Client: The target is a toxin from Alphaproteobacteria: MAEPRWRIHPAARDDLAAIWRYGMETWGAAQADAYADSLFALFDLLADFPEMARERAEFTPPVRIHPSGAHLVVYRLEQGRPEILRILHARQDLMAFLSE

The starting design is an 88-residue minibinder: DPDADRRRRAFIQFEIMLNTLDALQEIAEERRRLDETEPEEAVDRAVRRAARRLFRRSLRLQRRYGGRRGARRFRAFFRRYARAILGI

Folding the sequences together gives this model.
Amino acid sequence: MAEPRWRIHPAARDDLAAIWRYGMETWGAAQADAYADSLFALFDLLADFPEMARERAEFTPPVRIHPSGAHLVVYRLEQGRPEILRILHARQDLMAFLSE
Amino acid sequence: DPDADRRRRAFIQFEIMLNTLDALQEIAEERRRLDETEPEEAVDRAVRRAARRLFRRSLRLQRRYGGRRGARRFRAFFRRYARAILGI
Repeated sequence: MAEPRWRIHPAARDDLAAIWRYGMETWGAAQADAYADSLFALFDLLADFPEMARERAEFTPPVRIHPSGAHLVVYRLEQGRPEILRILHARQDLMAFLSE
Repeated sequence: DPDADRRRRAFIQFEIMLNTLDALQEIAEERRRLDETEPEEAVDRAVRRAARRLFRRSLRLQRRYGGRRGARRFRAFFRRYARAILGI
């Protein structure tokens, strides 16, 4: 029986919905779907190599951040497995956003 | 407008996929609670039953809005992410 590999926080799920909607409005459904698929593929990769992004202690609680296209995937490890916390546009002020 | 209808159907298909993802995670949360009080084999059967019900319901909706192509895409999505989230 395979173990659960990753999970997605409600906030990140909402981020993904917004990203998909923007892509659909800008490029159409095929490209929006392809981009969403690339994010899901990254989640699988993070599950295979959970520590590939260093832990950033400047945040409270500490998080790990991995780039994907125009976005930053913010995650933490829970019992060695990624929990996807947010998917932020790369130009956002990451410190201000996470201190909410 | 056929273009607007096509966009609306695509939006509905993606929302169904996200709702399916939410439901998979709810099943995973329930699994965690059951693991505290129930035998592992009984919990696995309950999780698989819940996942099958979710799959059938979501697939029916995906076929309605996305036809055969939508159904094929959804099957691949579901297999991958039921494994990723539930371990099945």

How does it sit?

Consultant: Its first helix lays F14, L18 and L21 against a largely nonpolar target surface that includes L16, A17, W20 and F40. Its third helix reaches target D33, F40 and the N-terminal loop. The structures are modeled, so every effect on binding is a prediction rather than a measurement.

Client: The first round is L18M/A84G/I85K. Binder L18 rests on target R13, L16 and A17, A84 makes a backbone hydrogen bond with target R5, and I85 grazes target P4 and W6. Would these swaps likely compromise the binder's hold?

Consultant: Yes, likely so. No reliable pose emerges, so the new contacts are unknown. Glycine may loosen the helix and lysine may suit its nonpolar neighbors poorly, but no single swap can be blamed.

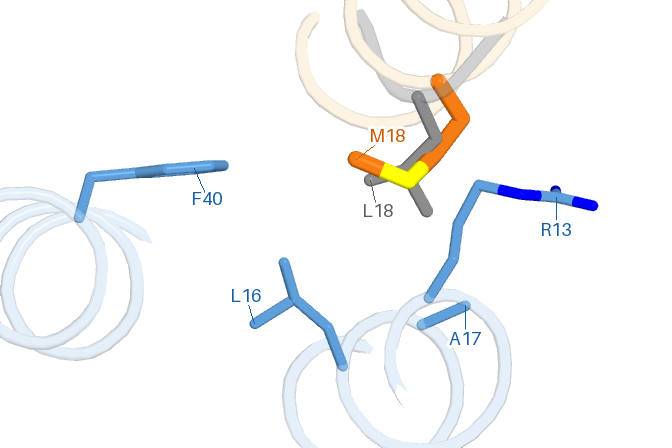
L18M beside target R13, L16, A17 and F40, with the old side chain gray, the new one orange and target residues blue. Only one of the repeated predictions is pictured each time, with dashes for its possible hydrogen bonds; a bond that most other predictions lack is treated as absent in the text.

Client: Binder Q25 hydrogen-bonds to the backbone of target I8. How would you rate Q25I?

Consultant: Harmful, most likely. The binder cannot be placed with confidence. Isoleucine's side chain cannot form that hydrogen bond, which probably helps anchor the target's loop.

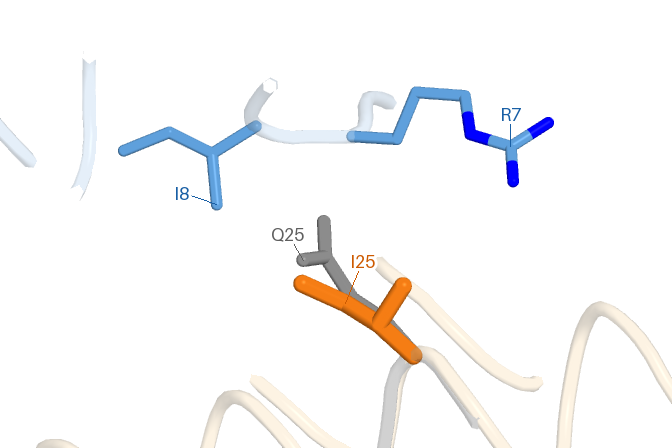
Q25I near target R7 and I8.

Client: Binder D35 has no lasting contact with the target. Does D35A leave affinity intact?

Consultant: Yes, predicted affinity is about the same. Alanine finds no partner either, which may explain why, though binder A84 now rests against target R5. The starting design remains the parent sequence.

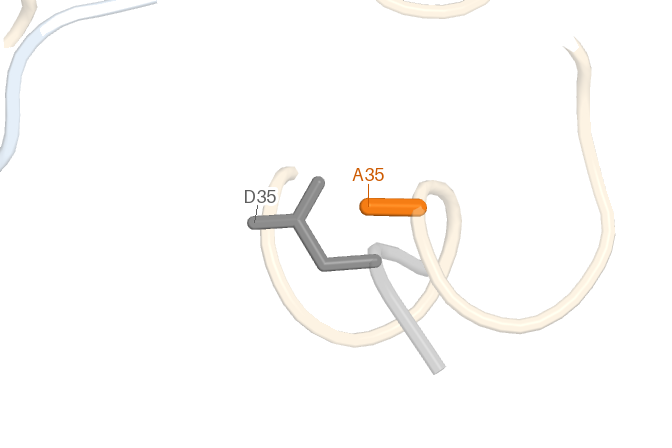
D35A, with no target residue close enough to draw.

Client: Binder R73 lies against target D33 and forms a salt bridge with it, while F77 leans on target F40. Would D35A/R73K/F77Q compromise the hold?

Consultant: Unlikely; the hold would probably tighten greatly, and this becomes the parent sequence. K73 keeps the bridge, Q77 brushes target D37, and A35 stays clear. Binder R31 and R32 engage target A2 and E3, while binder R80 and Y81 lose target D44 and W6. The binder may settle differently, but no one swap earns the credit.

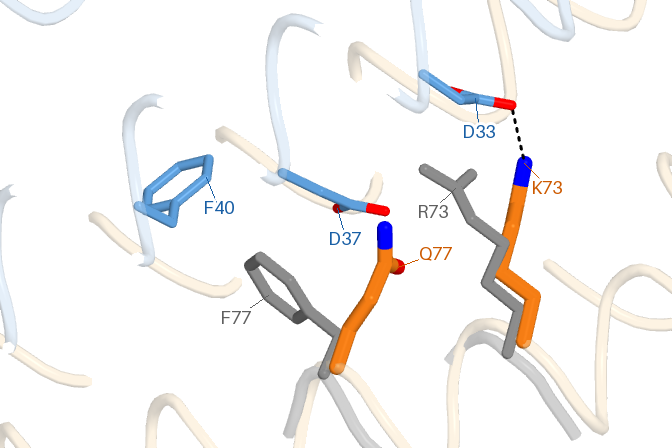
R73K/F77Q with target D33, D37 and F40.

Client: Binder L18 now touches target R13 and A17, N19 hydrogen-bonds to that arginine, and R80 pairs with target D37. Rate L18F/N19E/R80L.

Consultant: Very harmful, most likely, with no dependable pose. Phenylalanine may crowd its site, and leucine cannot keep the salt bridge, but their effects are not separable here.

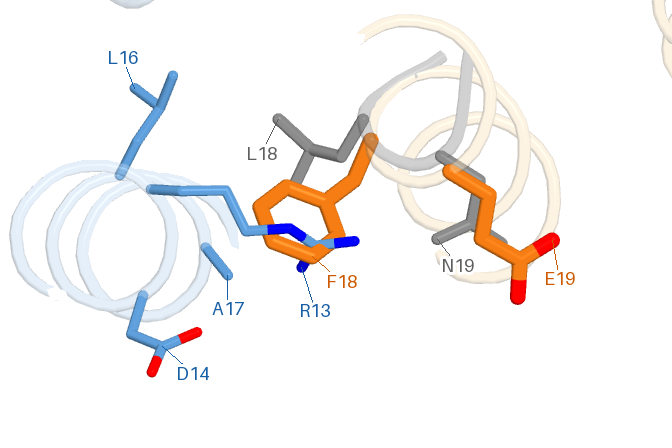
L18F/N19E with target R13, D14, L16 and A17.

Client: Does L18D alone, replacing that same leucine against target R13 and A17, leave affinity intact?

Consultant: No, predicted affinity drops sharply, and the binder's placement becomes uncertain. Even beside an arginine, this site appears to need nonpolar packing more than a negative charge.

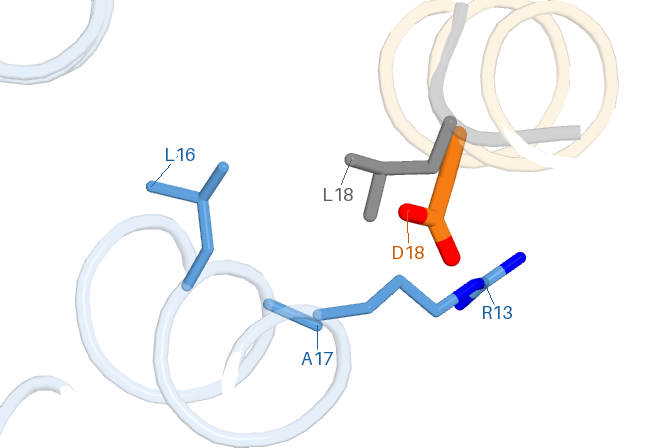
L18D with target R13, L16 and A17.

Client: Binder F11 lies across target W20, R21 and M24. Would F11A weaken the hold?

Consultant: Unlikely; it would probably tighten, so F11A joins the parent sequence. A11 touches only target W20, and binder A10 loses target M24. Those contacts don't explain the gain, though a small side chain might let the helix seat more comfortably.

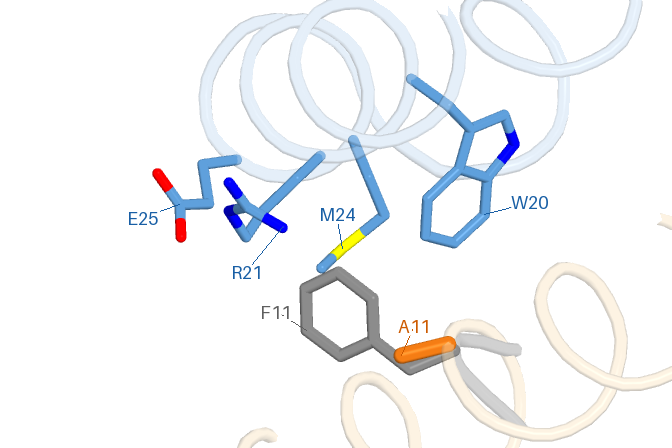
F11A with target W20, R21, M24 and E25.

Client: Rate Q25I/R32I/A84V. Binder Q25 bonds to the backbone of target I8, R32 pairs with target E3, and A84 meets target W6 and the R5 backbone.

Consultant: Strongly harmful, most likely, and no convincing complex forms. Q25I was already unfavorable alone. Removing a salt bridge and putting branched valine near the target's backbone may add to the cost.

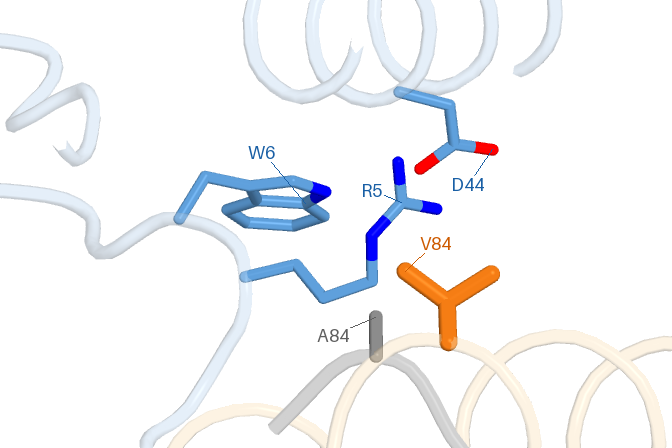
A84V with target R5, W6 and D44.

Client: Binder R7 rests on target M24, while Q25 and R31 bond to the target backbone at I8 and A2. Does R7M/Q25E/R31L preserve affinity?

Consultant: No, computed affinity falls steeply. M7 keeps its contact, and E25 keeps its bond while adding a salt bridge to target R7. However, binder E29 loses that arginine, L31 disengages, and binder L21 and I85 lose target W6 and P4. Other contacts with the loop appear, so the size of the fall is hard to explain.

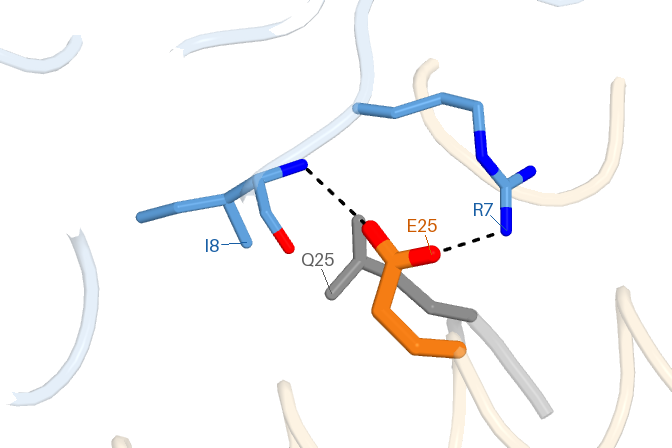
Q25E with target R7 and I8.

Client: Binder Y81 sits against target F40. Would Y81L compromise the hold?

Consultant: Unlikely; a tighter hold is expected, and the swap is carried forward. L81 reaches both W6 and F40 on the target, suggesting that a smaller, wholly nonpolar side chain fits better between those rings.

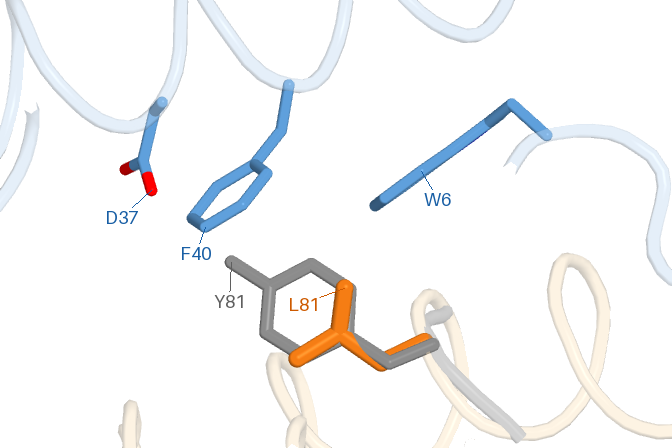
Y81L with target W6, D37 and F40.

Client: Binder R32 pairs with target E3 but sits near the like charge of target R7. L81 touches target W6 and F40, and I85 touches target P4 and W6. Rate R32K/L81I/I85T.

Consultant: Neutral, most likely, so the parent sequence stands. K32 has no steady partner, I81 keeps only target F40, and T85 just skims target P4. Relief of charge repulsion might offset the lost contacts.

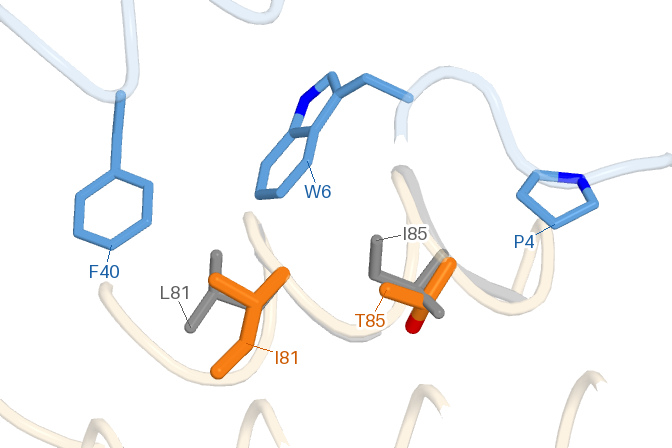
L81I/I85T with target P4, W6 and F40.

Client: In the parent sequence, L18 nestles against target R13, L16 and A17. Does L18R leave affinity intact?

Consultant: No, modeled affinity drops heavily, leaving no trustworthy pose. Arginine would bring a positive charge beside target R13 and into a nonpolar site, both plausible penalties.

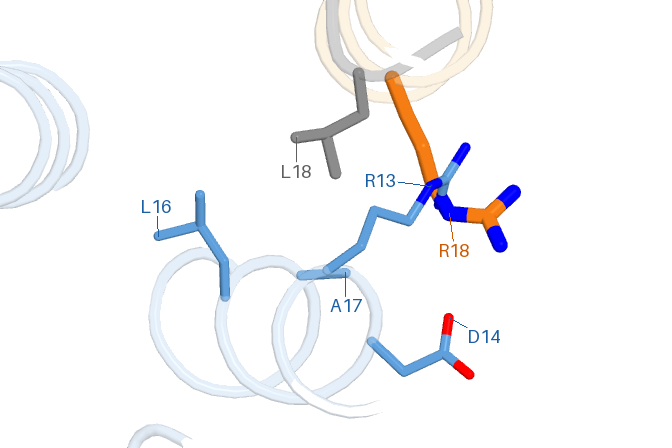
L18R with target R13, D14, L16 and A17.

Client: Binder I85 contacts target P4 and W6. Would I85M loosen the hold?

Consultant: Unlikely; the hold probably stays the same. Methionine meets the same residues and seems to offer equivalent nonpolar surface. The parent sequence keeps isoleucine.

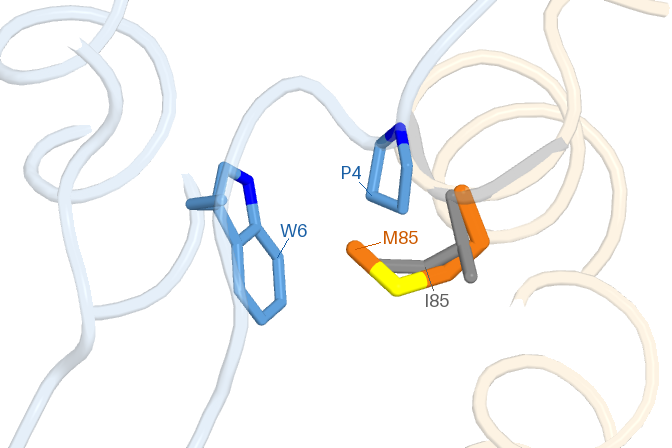
I85M with target P4 and W6.

Client: Binder L86 makes no consistent contact with the target. How does L86K rate?

Consultant: Very harmful, most likely. K86 touches target A2, but binder R31 loses its packing there and I85 loses target W6. The leucine may support the binder's own fold, positioning the residues that meet the loop.

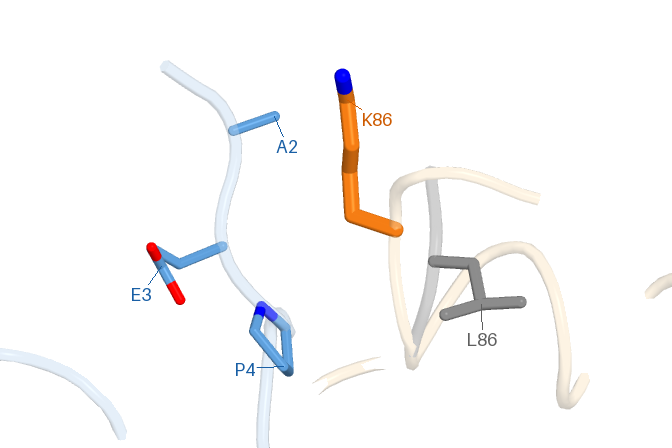
L86K with target A2, E3 and P4.

Client: Binder R32 and K73 form salt bridges with target E3 and D33, and I85 lies on target P4 and W6. Does R32A/K73R/I85Q preserve affinity?

Consultant: Yes, expected affinity is intact, and the parent sequence is unchanged. A32 loses both the bridge and the repulsion from target R7, R73 keeps its bridge, and Q85 hydrogen-bonds to the backbone of target W6. These trades may roughly cancel.

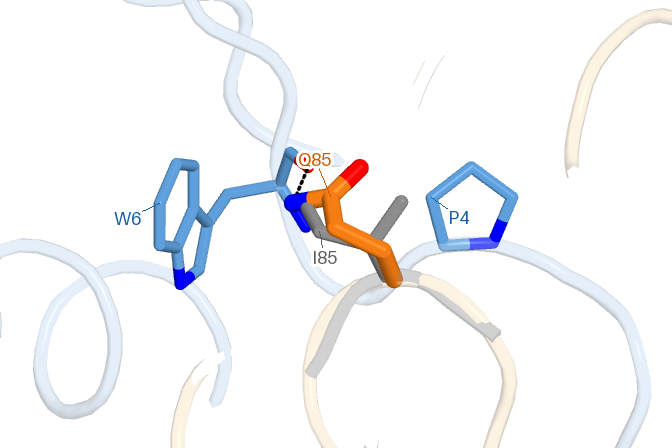
I85Q with target P4 and W6.

Client: Binder A11 touches target W20, while L81 and I85 cover target P4, W6 and F40 between them. Would A11D/L81Q/I85R compromise the hold?

Consultant: Yes, likely severely, with no clear binding pose. Making all these nonpolar contacts polar or charged is probably too costly, although this round cannot say which matters most.

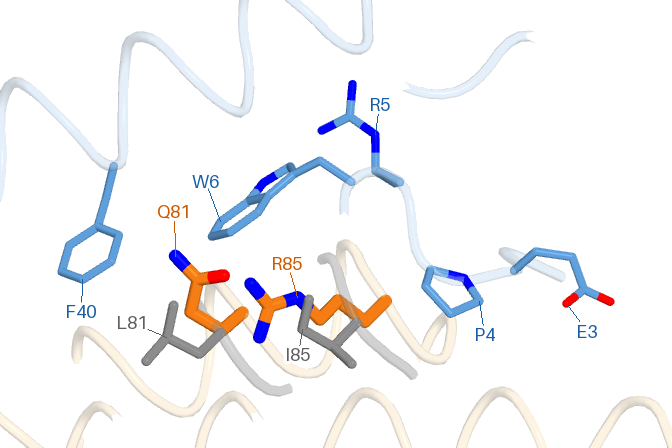
L81Q/I85R with target E3, P4, R5, W6 and F40.

Client: Binder F14 meets target L16, W20 and A36; L18 meets target R13, L16 and A17; and L21 meets target W6, I8 and F40. Rate F14W/L18I/L21K.

Consultant: Highly damaging, most likely. No pose is secure enough to read contacts from. A larger ring, altered branching and a buried charge could each disturb the center of the interface.

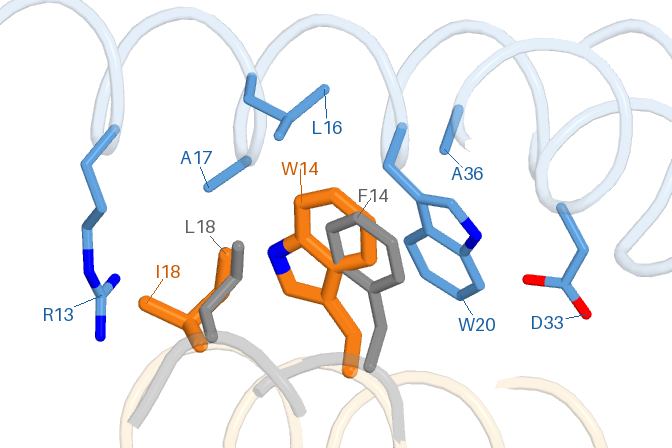
F14W/L18I with target R13, L16, A17, W20, D33 and A36.

Client: Which design ranks best overall?

Consultant: The one carrying F11A/D35A/R73K/F77Q/Y81L, which has a confidently modeled interface and is predicted to bind far better than the start: DPDADRRRRAAIQFEIMLNTLDALQEIAEERRRLAETEPEEAVDRAVRRAARRLFRRSLRLQRRYGGRRGARKFRAQFRRLARAILGI

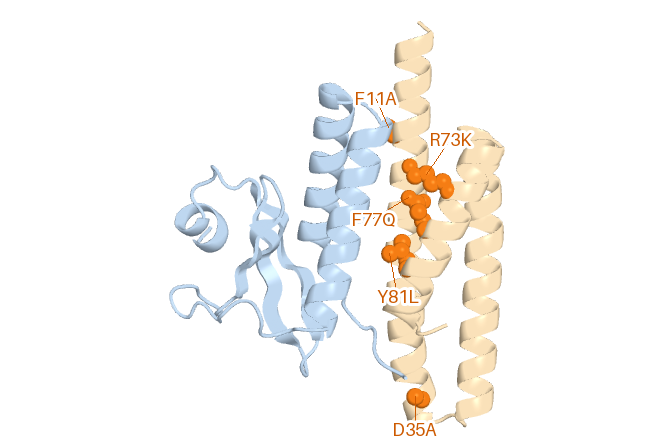
The final complex, with the target pale blue, the binder pale orange and side chains that differ from the start as orange spheres.

Client: What does this target want from a binder?

Consultant: The predictions favor a nonpolar center, with binder F14, L18 and L21 covering the target from W20 to W6 and F40. Every variant replacing L18 fares worse, though only aspartate and arginine appear alone. Bigger is not always better: alanine outranks phenylalanine at binder position 11, and leucine outranks tyrosine at 81.

Around that center, they favor binder Q25 and a small A84 bonding to the target loop's backbone, and lysine or arginine at 73 facing target D33. The best design also keeps polar or acidic E15, N19 and D22 around target R13, and E29 opposite target R7. Binder positions 32, 35 and 85 look more forgiving, although both combinations with a positive charge at 85 fare worse.

They argue against charge at binder position 18, isoleucine at 25, and lysine at 86, where leucine seems to matter even without steadily touching the target.